# Reading a nanobody's interface with a DUF47 protein

The surface this nanobody covers is a patch of helices and loops on a bacterial DUF47 domain-containing protein, where many acidic side chains sit among a few hydrophobic ones. Every structure and outcome described here is computed, not measured.

Target sequence: MADKNPGWFSKVFEPQTDFYKILIDQATMTLHGLEALECWINDGADERCQTVRDFESKADEIKLDLQKRLVDSFVTPFDREDIYDLSTRLDEIINSAKGTAREIEAFTMNPEDAYMTEMARTLVEGARCLVNSFTTLREKNFSEAEVQASLARKSENRLSKVYRQAMRELFSINDLKKIMRTVEVYRSFVVAAEHIDRVGAKLQHVIVKIS

Starting nanobody: QVQLVESGGALVQPGGSLRLSCAASGFTFSSYSMRWYRQAPGKEREWVAAIYRLGHIPTYEDSVKGRFTISRDDARNTVYLQMNSLKPEDTAVYYCAARSLPVGESRMQLVRTEHWGQGTQVTVSS

Numbering is sequential along each chain, without an antibody scheme, and residues are the binder's unless marked as the target's. Each step mutates the current lead, initially the starting nanobody, within its binding loops, CDR1 to CDR3.

## Step 1

Problem: Do arginine in place of Ser33, glutamine in place of Tyr52, threonine in place of Pro102 and valine in place of Leu110 raise affinity?

Solution: No, predicted affinity falls sharply. In the lead, Ser33 hydrogen-bonds to target Asp43, Tyr52 rests against target Cys39, Trp40 and Asp43, and Leu110 lies along target Glu112 and Ala114. The variant cannot be placed reliably, and no single mutation can be blamed.

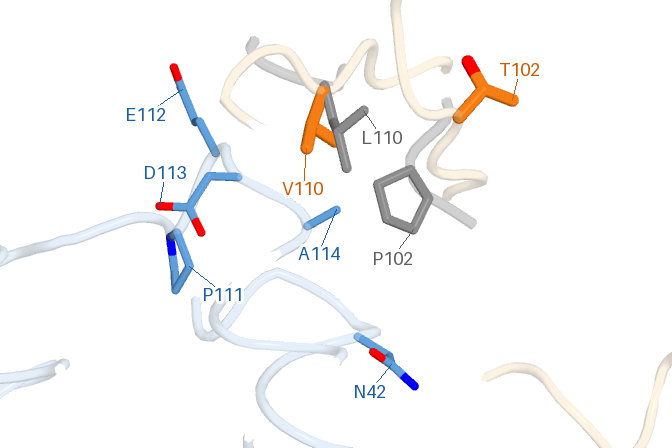
Valine in place of Leu110 and threonine in place of Pro102, with old side chains gray, new ones orange and target residues, including Asn42 and Glu112, blue. These views use one predicted model apiece and draw its polar contacts as dashes; the text follows the consensus of the predictions, so the two can differ.

## Step 2

Problem: Could glutamate in place of Ile57 and tyrosine in place of Ser106 boost binding?

Solution: No, predicted binding drops greatly, leaving no dependable pose. Ile57 in CDR2 touches target Thr51, while Ser106 has no lasting contact. Added negative charge may suit this acidic surface poorly, though neither mutation is tested alone.

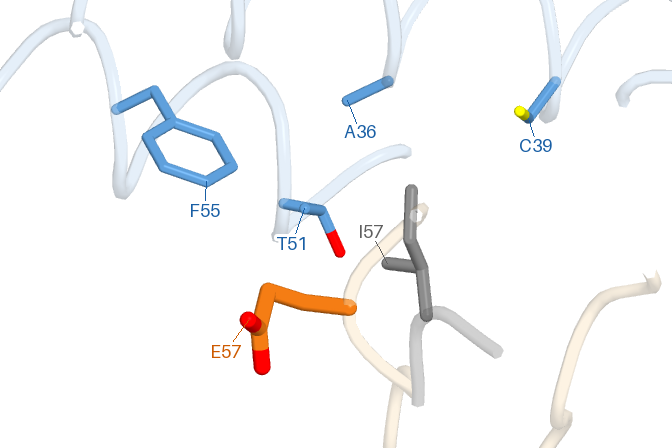
Glutamate in place of Ile57, overlaid on the lead's pose near target Cys39 and Thr51.

## Step 3

Problem: Are valine in place of Arg35, tryptophan in place of Leu54, tyrosine in place of Arg107 and isoleucine in place of Met108 a help, a hindrance, or neither?

Solution: A large predicted hindrance. In the lead, Arg35 forms salt bridges with target Asp43 and Glu47, and Arg107 with target Glu118. Neutral replacements cannot keep these, perhaps explaining why the variant finds no convincing position.

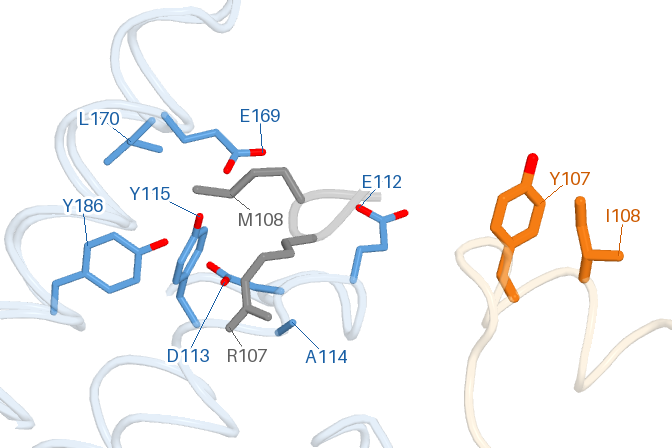
Tyrosine in place of Arg107 and isoleucine in place of Met108, overlaid on the lead's pose near target Tyr115.

## Step 4

Problem: Do lysine in place of Arg35, isoleucine in place of Leu54, tyrosine in place of Arg107 and serine in place of Arg112 improve, impair, or maintain binding?

Solution: They severely impair modelled binding, and the pose becomes uncertain. Arg112 hydrogen-bonds to the target backbone at Ile41, Asn42 and Pro111. Serine is probably too short to do so, though the other mutations may contribute.

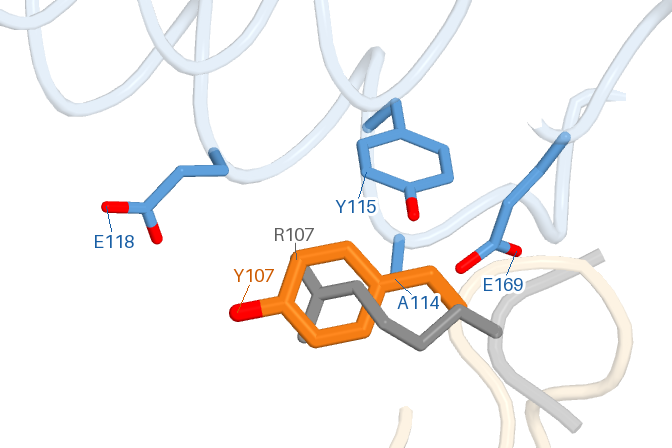
Tyrosine in place of Arg107, near target Tyr115 and Glu118.

## Step 5

Problem: Would lysine in place of each of Leu54, Arg99 and Arg107, with valine in place of Leu110, hurt binding?

Solution: Yes, they are predicted to hurt, and no trustworthy pose emerges. Arg99 and Arg107 pair with target Asp46 and Glu118 respectively. Lysine keeps their charge but lacks arginine's broad hydrogen-bonding head, which may matter, as may the lost leucines.

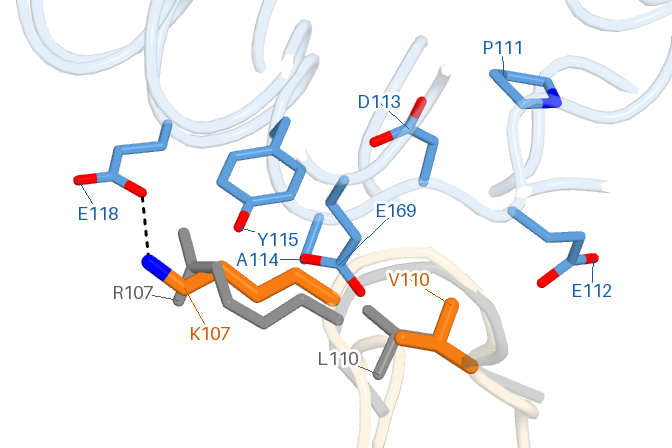
Lysine in place of Arg107 and valine in place of Leu110, near target Ala114 and Glu118.

## Step 6

Problem: Is affinity gained with tyrosine in place of both Arg99 and Leu110, arginine in place of Ser106 and isoleucine in place of Arg107?

Solution: No, computed affinity is far lower, with no reliable pose. The arginines that pair with target Asp46 and Glu118 are gone, and a new one at position 106 apparently cannot compensate.

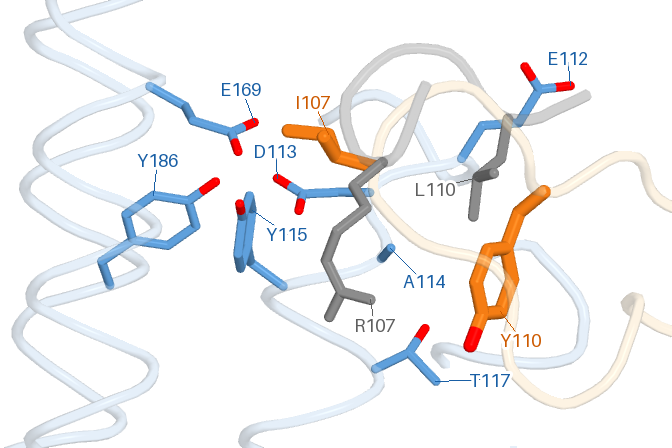
Isoleucine in place of Arg107 and tyrosine in place of Leu110, near target Ala114 and Tyr115.

## Step 7

Problem: Could tryptophan in place of Arg99, isoleucine in place of Arg107, valine in place of Met108 and tyrosine in place of Arg112 strengthen binding?

Solution: No, binding is expected to weaken greatly, and the new contacts are unresolved. CDR3 loses three interface arginines along with Met108, which nestles against target Tyr115, Ala166, Glu169 and Leu170. Any of these losses could matter.

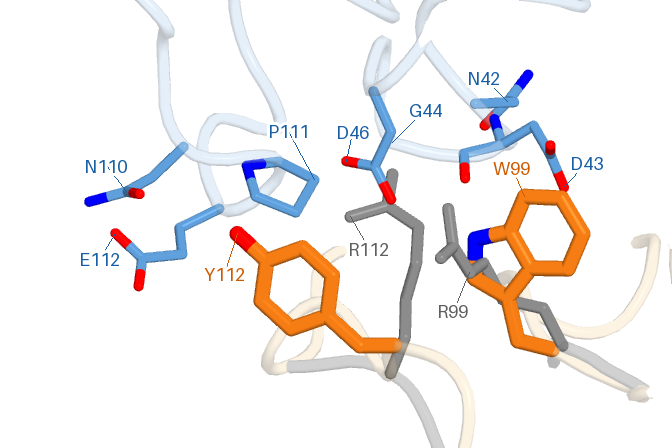
Tyrosine in place of Arg112 and tryptophan in place of Arg99, overlaid on the lead's pose near target Asp43 and Asp46.

## Step 8

Problem: What is your verdict on threonine in place of Leu101: help, hindrance, or neither?

Solution: Neither, really, in the prediction. Neither side chain holds a steady contact with the target, and the lead stays unchanged.

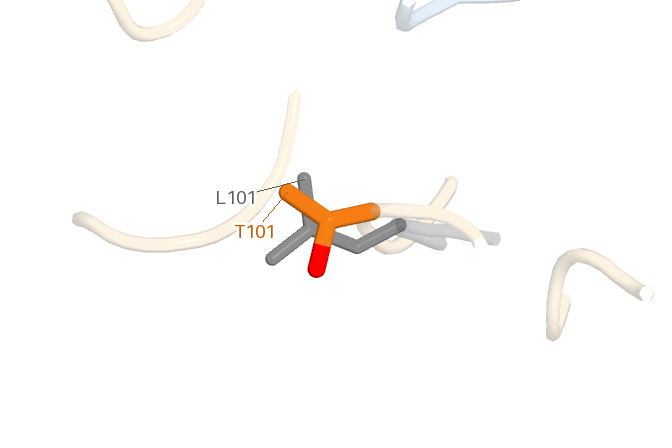
Threonine in place of Leu101, with no target residue close enough to draw.

## Step 9

Problem: Does methionine in place of Arg112 improve, impair, or maintain binding?

Solution: It greatly impairs predicted binding and leaves the pose in doubt. Methionine is long but cannot donate arginine's hydrogen bonds to the target backbone, suggesting that reach alone is insufficient here.

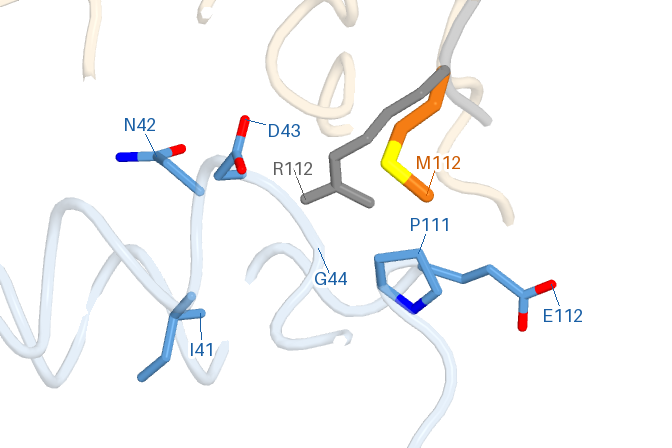
Methionine in place of Arg112, overlaid on the lead's pose near target Ile41, Asn42 and Pro111.

## Step 10

Problem: Would serine in place of Arg35 hurt how the binder sticks?

Solution: Yes, it is predicted to hurt badly, with no settled pose. Short, neutral serine cannot replace the salt bridges to target Asp43 and Glu47, which probably anchor CDR1.

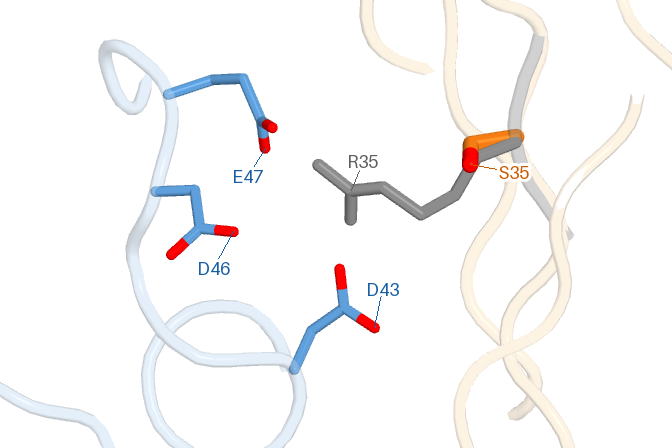
Serine in place of Arg35, overlaid on the lead's pose near target Asp43 and Glu47.

## Step 11

Problem: Do tyrosine in place of Leu54, glutamate in place of Val103, leucine in place of Met108 and glycine in place of Gln109 raise affinity?

Solution: Yes, predicted affinity improves, and this becomes the current lead. Gly109 makes a backbone-to-backbone hydrogen bond with target Glu112, which glutamine only grazes. Tyr54 keeps the contact with target Cys39, Leu108 keeps methionine's partners except target Ala166, and position 103 stays unengaged. This step alone cannot assign credit.

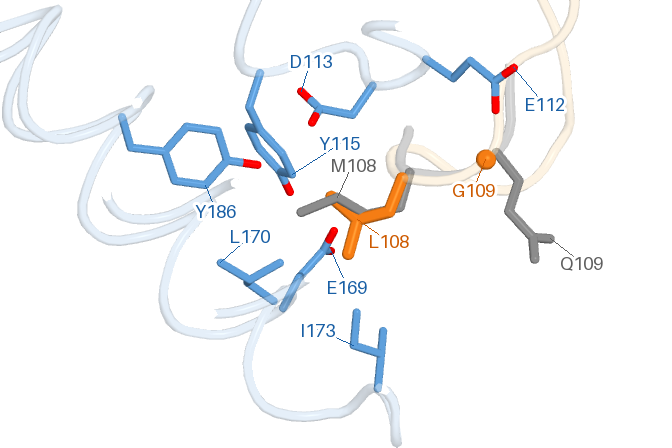
Leucine in place of Met108 and glycine in place of Gln109, near target Glu112, Tyr115 and Leu170.

## Step 12

Problem: Could glutamine in place of Gly109 boost binding?

Solution: No, it reduces modelled binding. The backbone bond to target Glu112 disappears, suggesting that it contributes to the previous gain. The lead keeps glycine.

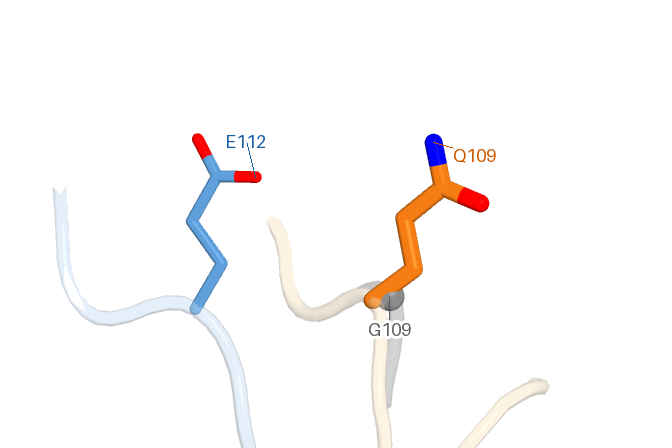
Glutamine in place of Gly109, beside target Glu112.

## Step 13

Problem: Are tyrosine in place of Ser33, leucine in place of Pro58 and phenylalanine in place of both Tyr54 and Leu110 a help, a hindrance, or neither?

Solution: A major predicted hindrance. Rings might crowd the places where Ser33 meets target Asp43 and Leu110 meets target Glu112 and Ala114, but without a credible pose this remains conjecture.

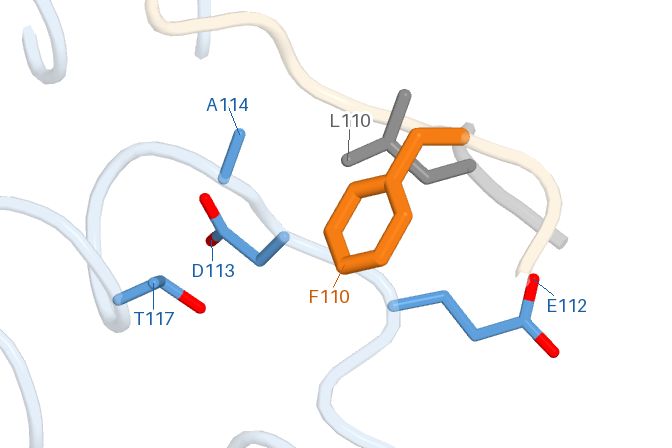
Phenylalanine in place of Leu110, near target Glu112 and Ala114.

## Step 14

Problem: In the current lead, does threonine in place of Leu101 improve, impair, or maintain binding?

Solution: It roughly maintains predicted binding and is not kept. Leucine only brushes target Asn42, and threonine finds no lasting partner.

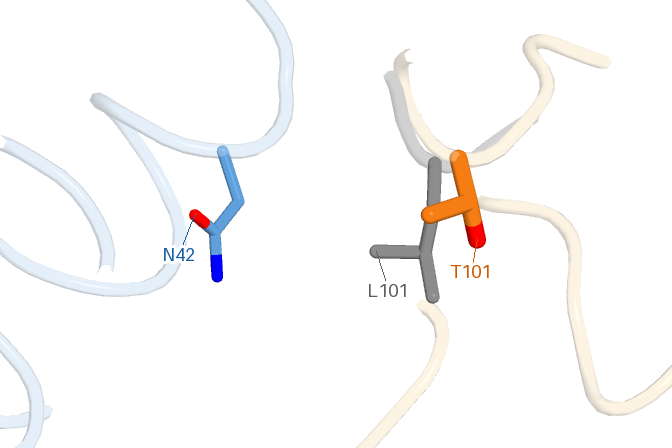
Threonine in place of Leu101, near target Asn42.

## Step 15

Problem: Would tyrosine in place of Arg99 hurt binding?

Solution: Yes, it is predicted to hurt severely, leaving placement uncertain. Arg99 hydrogen-bonds to the backbone of target Asp43 and pairs with target Asp46. A neutral ring presumably cannot fill both roles.

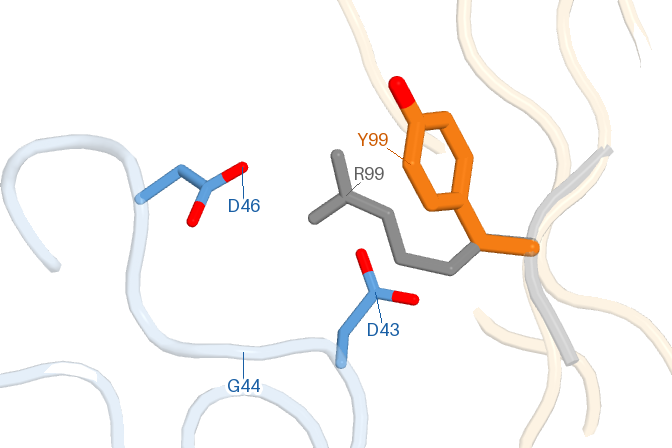
Tyrosine in place of Arg99, overlaid on the lead's pose near target Asp43 and Asp46.

## Step 16

Problem: Do alanine in place of Glu105 and arginine in place of Gly109 increase affinity?

Solution: Yes, computed affinity improves, and both carry forward. Arg109 keeps the backbone bond to target Glu112, so that bond does not require glycine, while position 105 remains unengaged. The contacts do not explain the gain, though a more positive loop may suit the acidic surface.

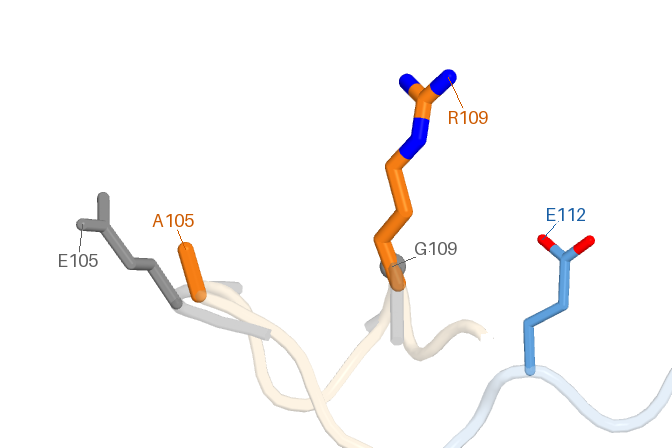
Arginine in place of Gly109 and alanine in place of Glu105, with target Glu112.

## Step 17

Problem: Could arginine in place of Leu108 strengthen binding?

Solution: Yes, predicted binding strengthens, giving a new lead. Leucine rests against target Tyr115 and Glu169. Arginine touches target Tyr115 and Leu170, forms a salt bridge with target Asp113, and hydrogen-bonds to the target's Tyr186 and Ala166 backbone. These polar contacts apparently outweigh a lost hydrogen bond between Thr59 and target Thr51.

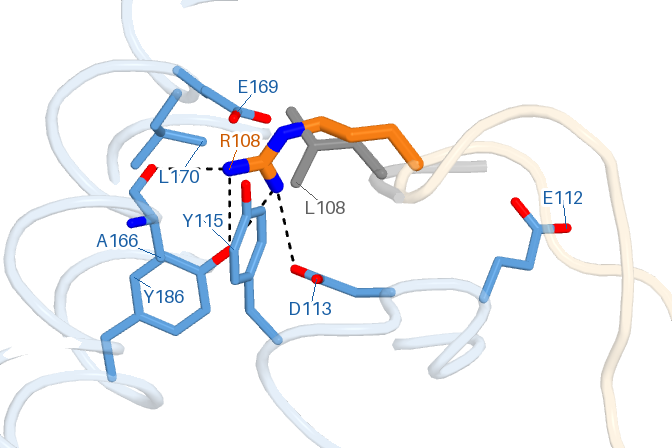
Arginine in place of Leu108, among target Asp113, Tyr115, Ala166 and Tyr186.

## Step 18

Problem: Are arginine in place of Tyr54, threonine in place of Leu101, glutamate in place of Pro102 and methionine in place of Arg108 a help, a hindrance, or neither?

Solution: A predicted help, and all four are kept. Arg54 trades contact with target Cys39 for a salt bridge to target Glu38, despite like charges nearby at target Arg121 and Arg128. Thr101, unlike leucine, meets target Asn42 and bonds to its backbone, while Glu102 gives up proline's contact there. Met108 loses arginine's polar bonds but lies against target Asp113, Tyr115, Glu169 and Leu170.

Elsewhere, Glu103 reaches target Ala114 and Leu110 reaches target Asp113, while Arg53 loses a salt bridge to target Asp43. No mutation earns the credit alone.

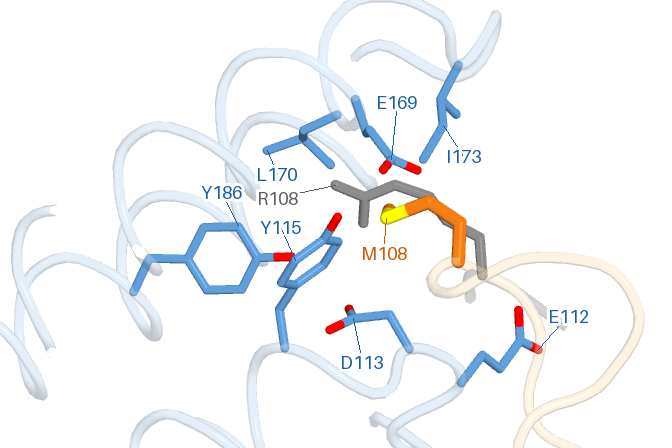
Methionine in place of Arg108, near target Asp113, Tyr115 and Leu170.

## What this target wants

The best design comes from step 18 and is predicted to bind far better than the start, from which it differs at Arg54, Thr101, Glu102, Glu103, Ala105 and Arg109.

Final sequence: QVQLVESGGALVQPGGSLRLSCAASGFTFSSYSMRWYRQAPGKEREWVAAIYRRGHIPTYEDSVKGRFTISRDDARNTVYLQMNSLKPEDTAVYYCAARSTEEGASRMRLVRTEHWGQGTQVTVSS

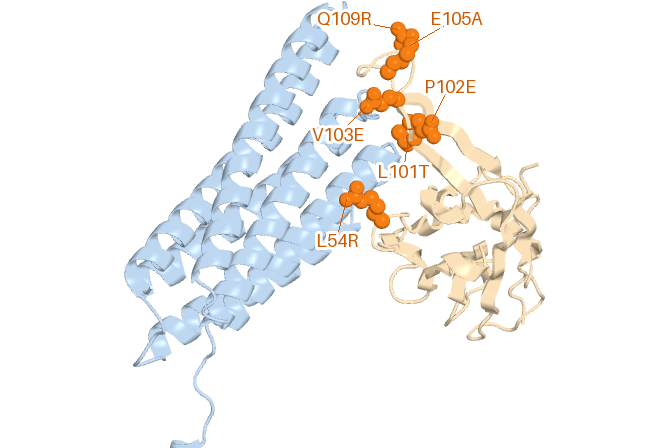
The final complex, with the target pale blue, the binder pale orange and side chains that differ from the start as orange spheres.

The predictions favor arginines around the target's acidic stretch from Asp43 to Glu47: Arg35 and Arg99 for salt bridges, and Arg112 for hydrogen bonds to the target backbone. They also favor a backbone bond from position 109 to target Glu112, which glycine and arginine both supply. Position 108 suits a long side chain against target Tyr115. Arginine beats leucine there, although the best design carries methionine.

Small polar Ser33, aromatic Tyr52, hydrophobic Ile57 and Leu110, and positive Arg107 look worth preserving, though they are only tested in groups. Position 54 accepts leucine, tyrosine or arginine, and threonine at 101 makes little difference alone. Above all, the predictions warn against neutral replacements for the anchoring arginines, and less strongly against glutamine at 109.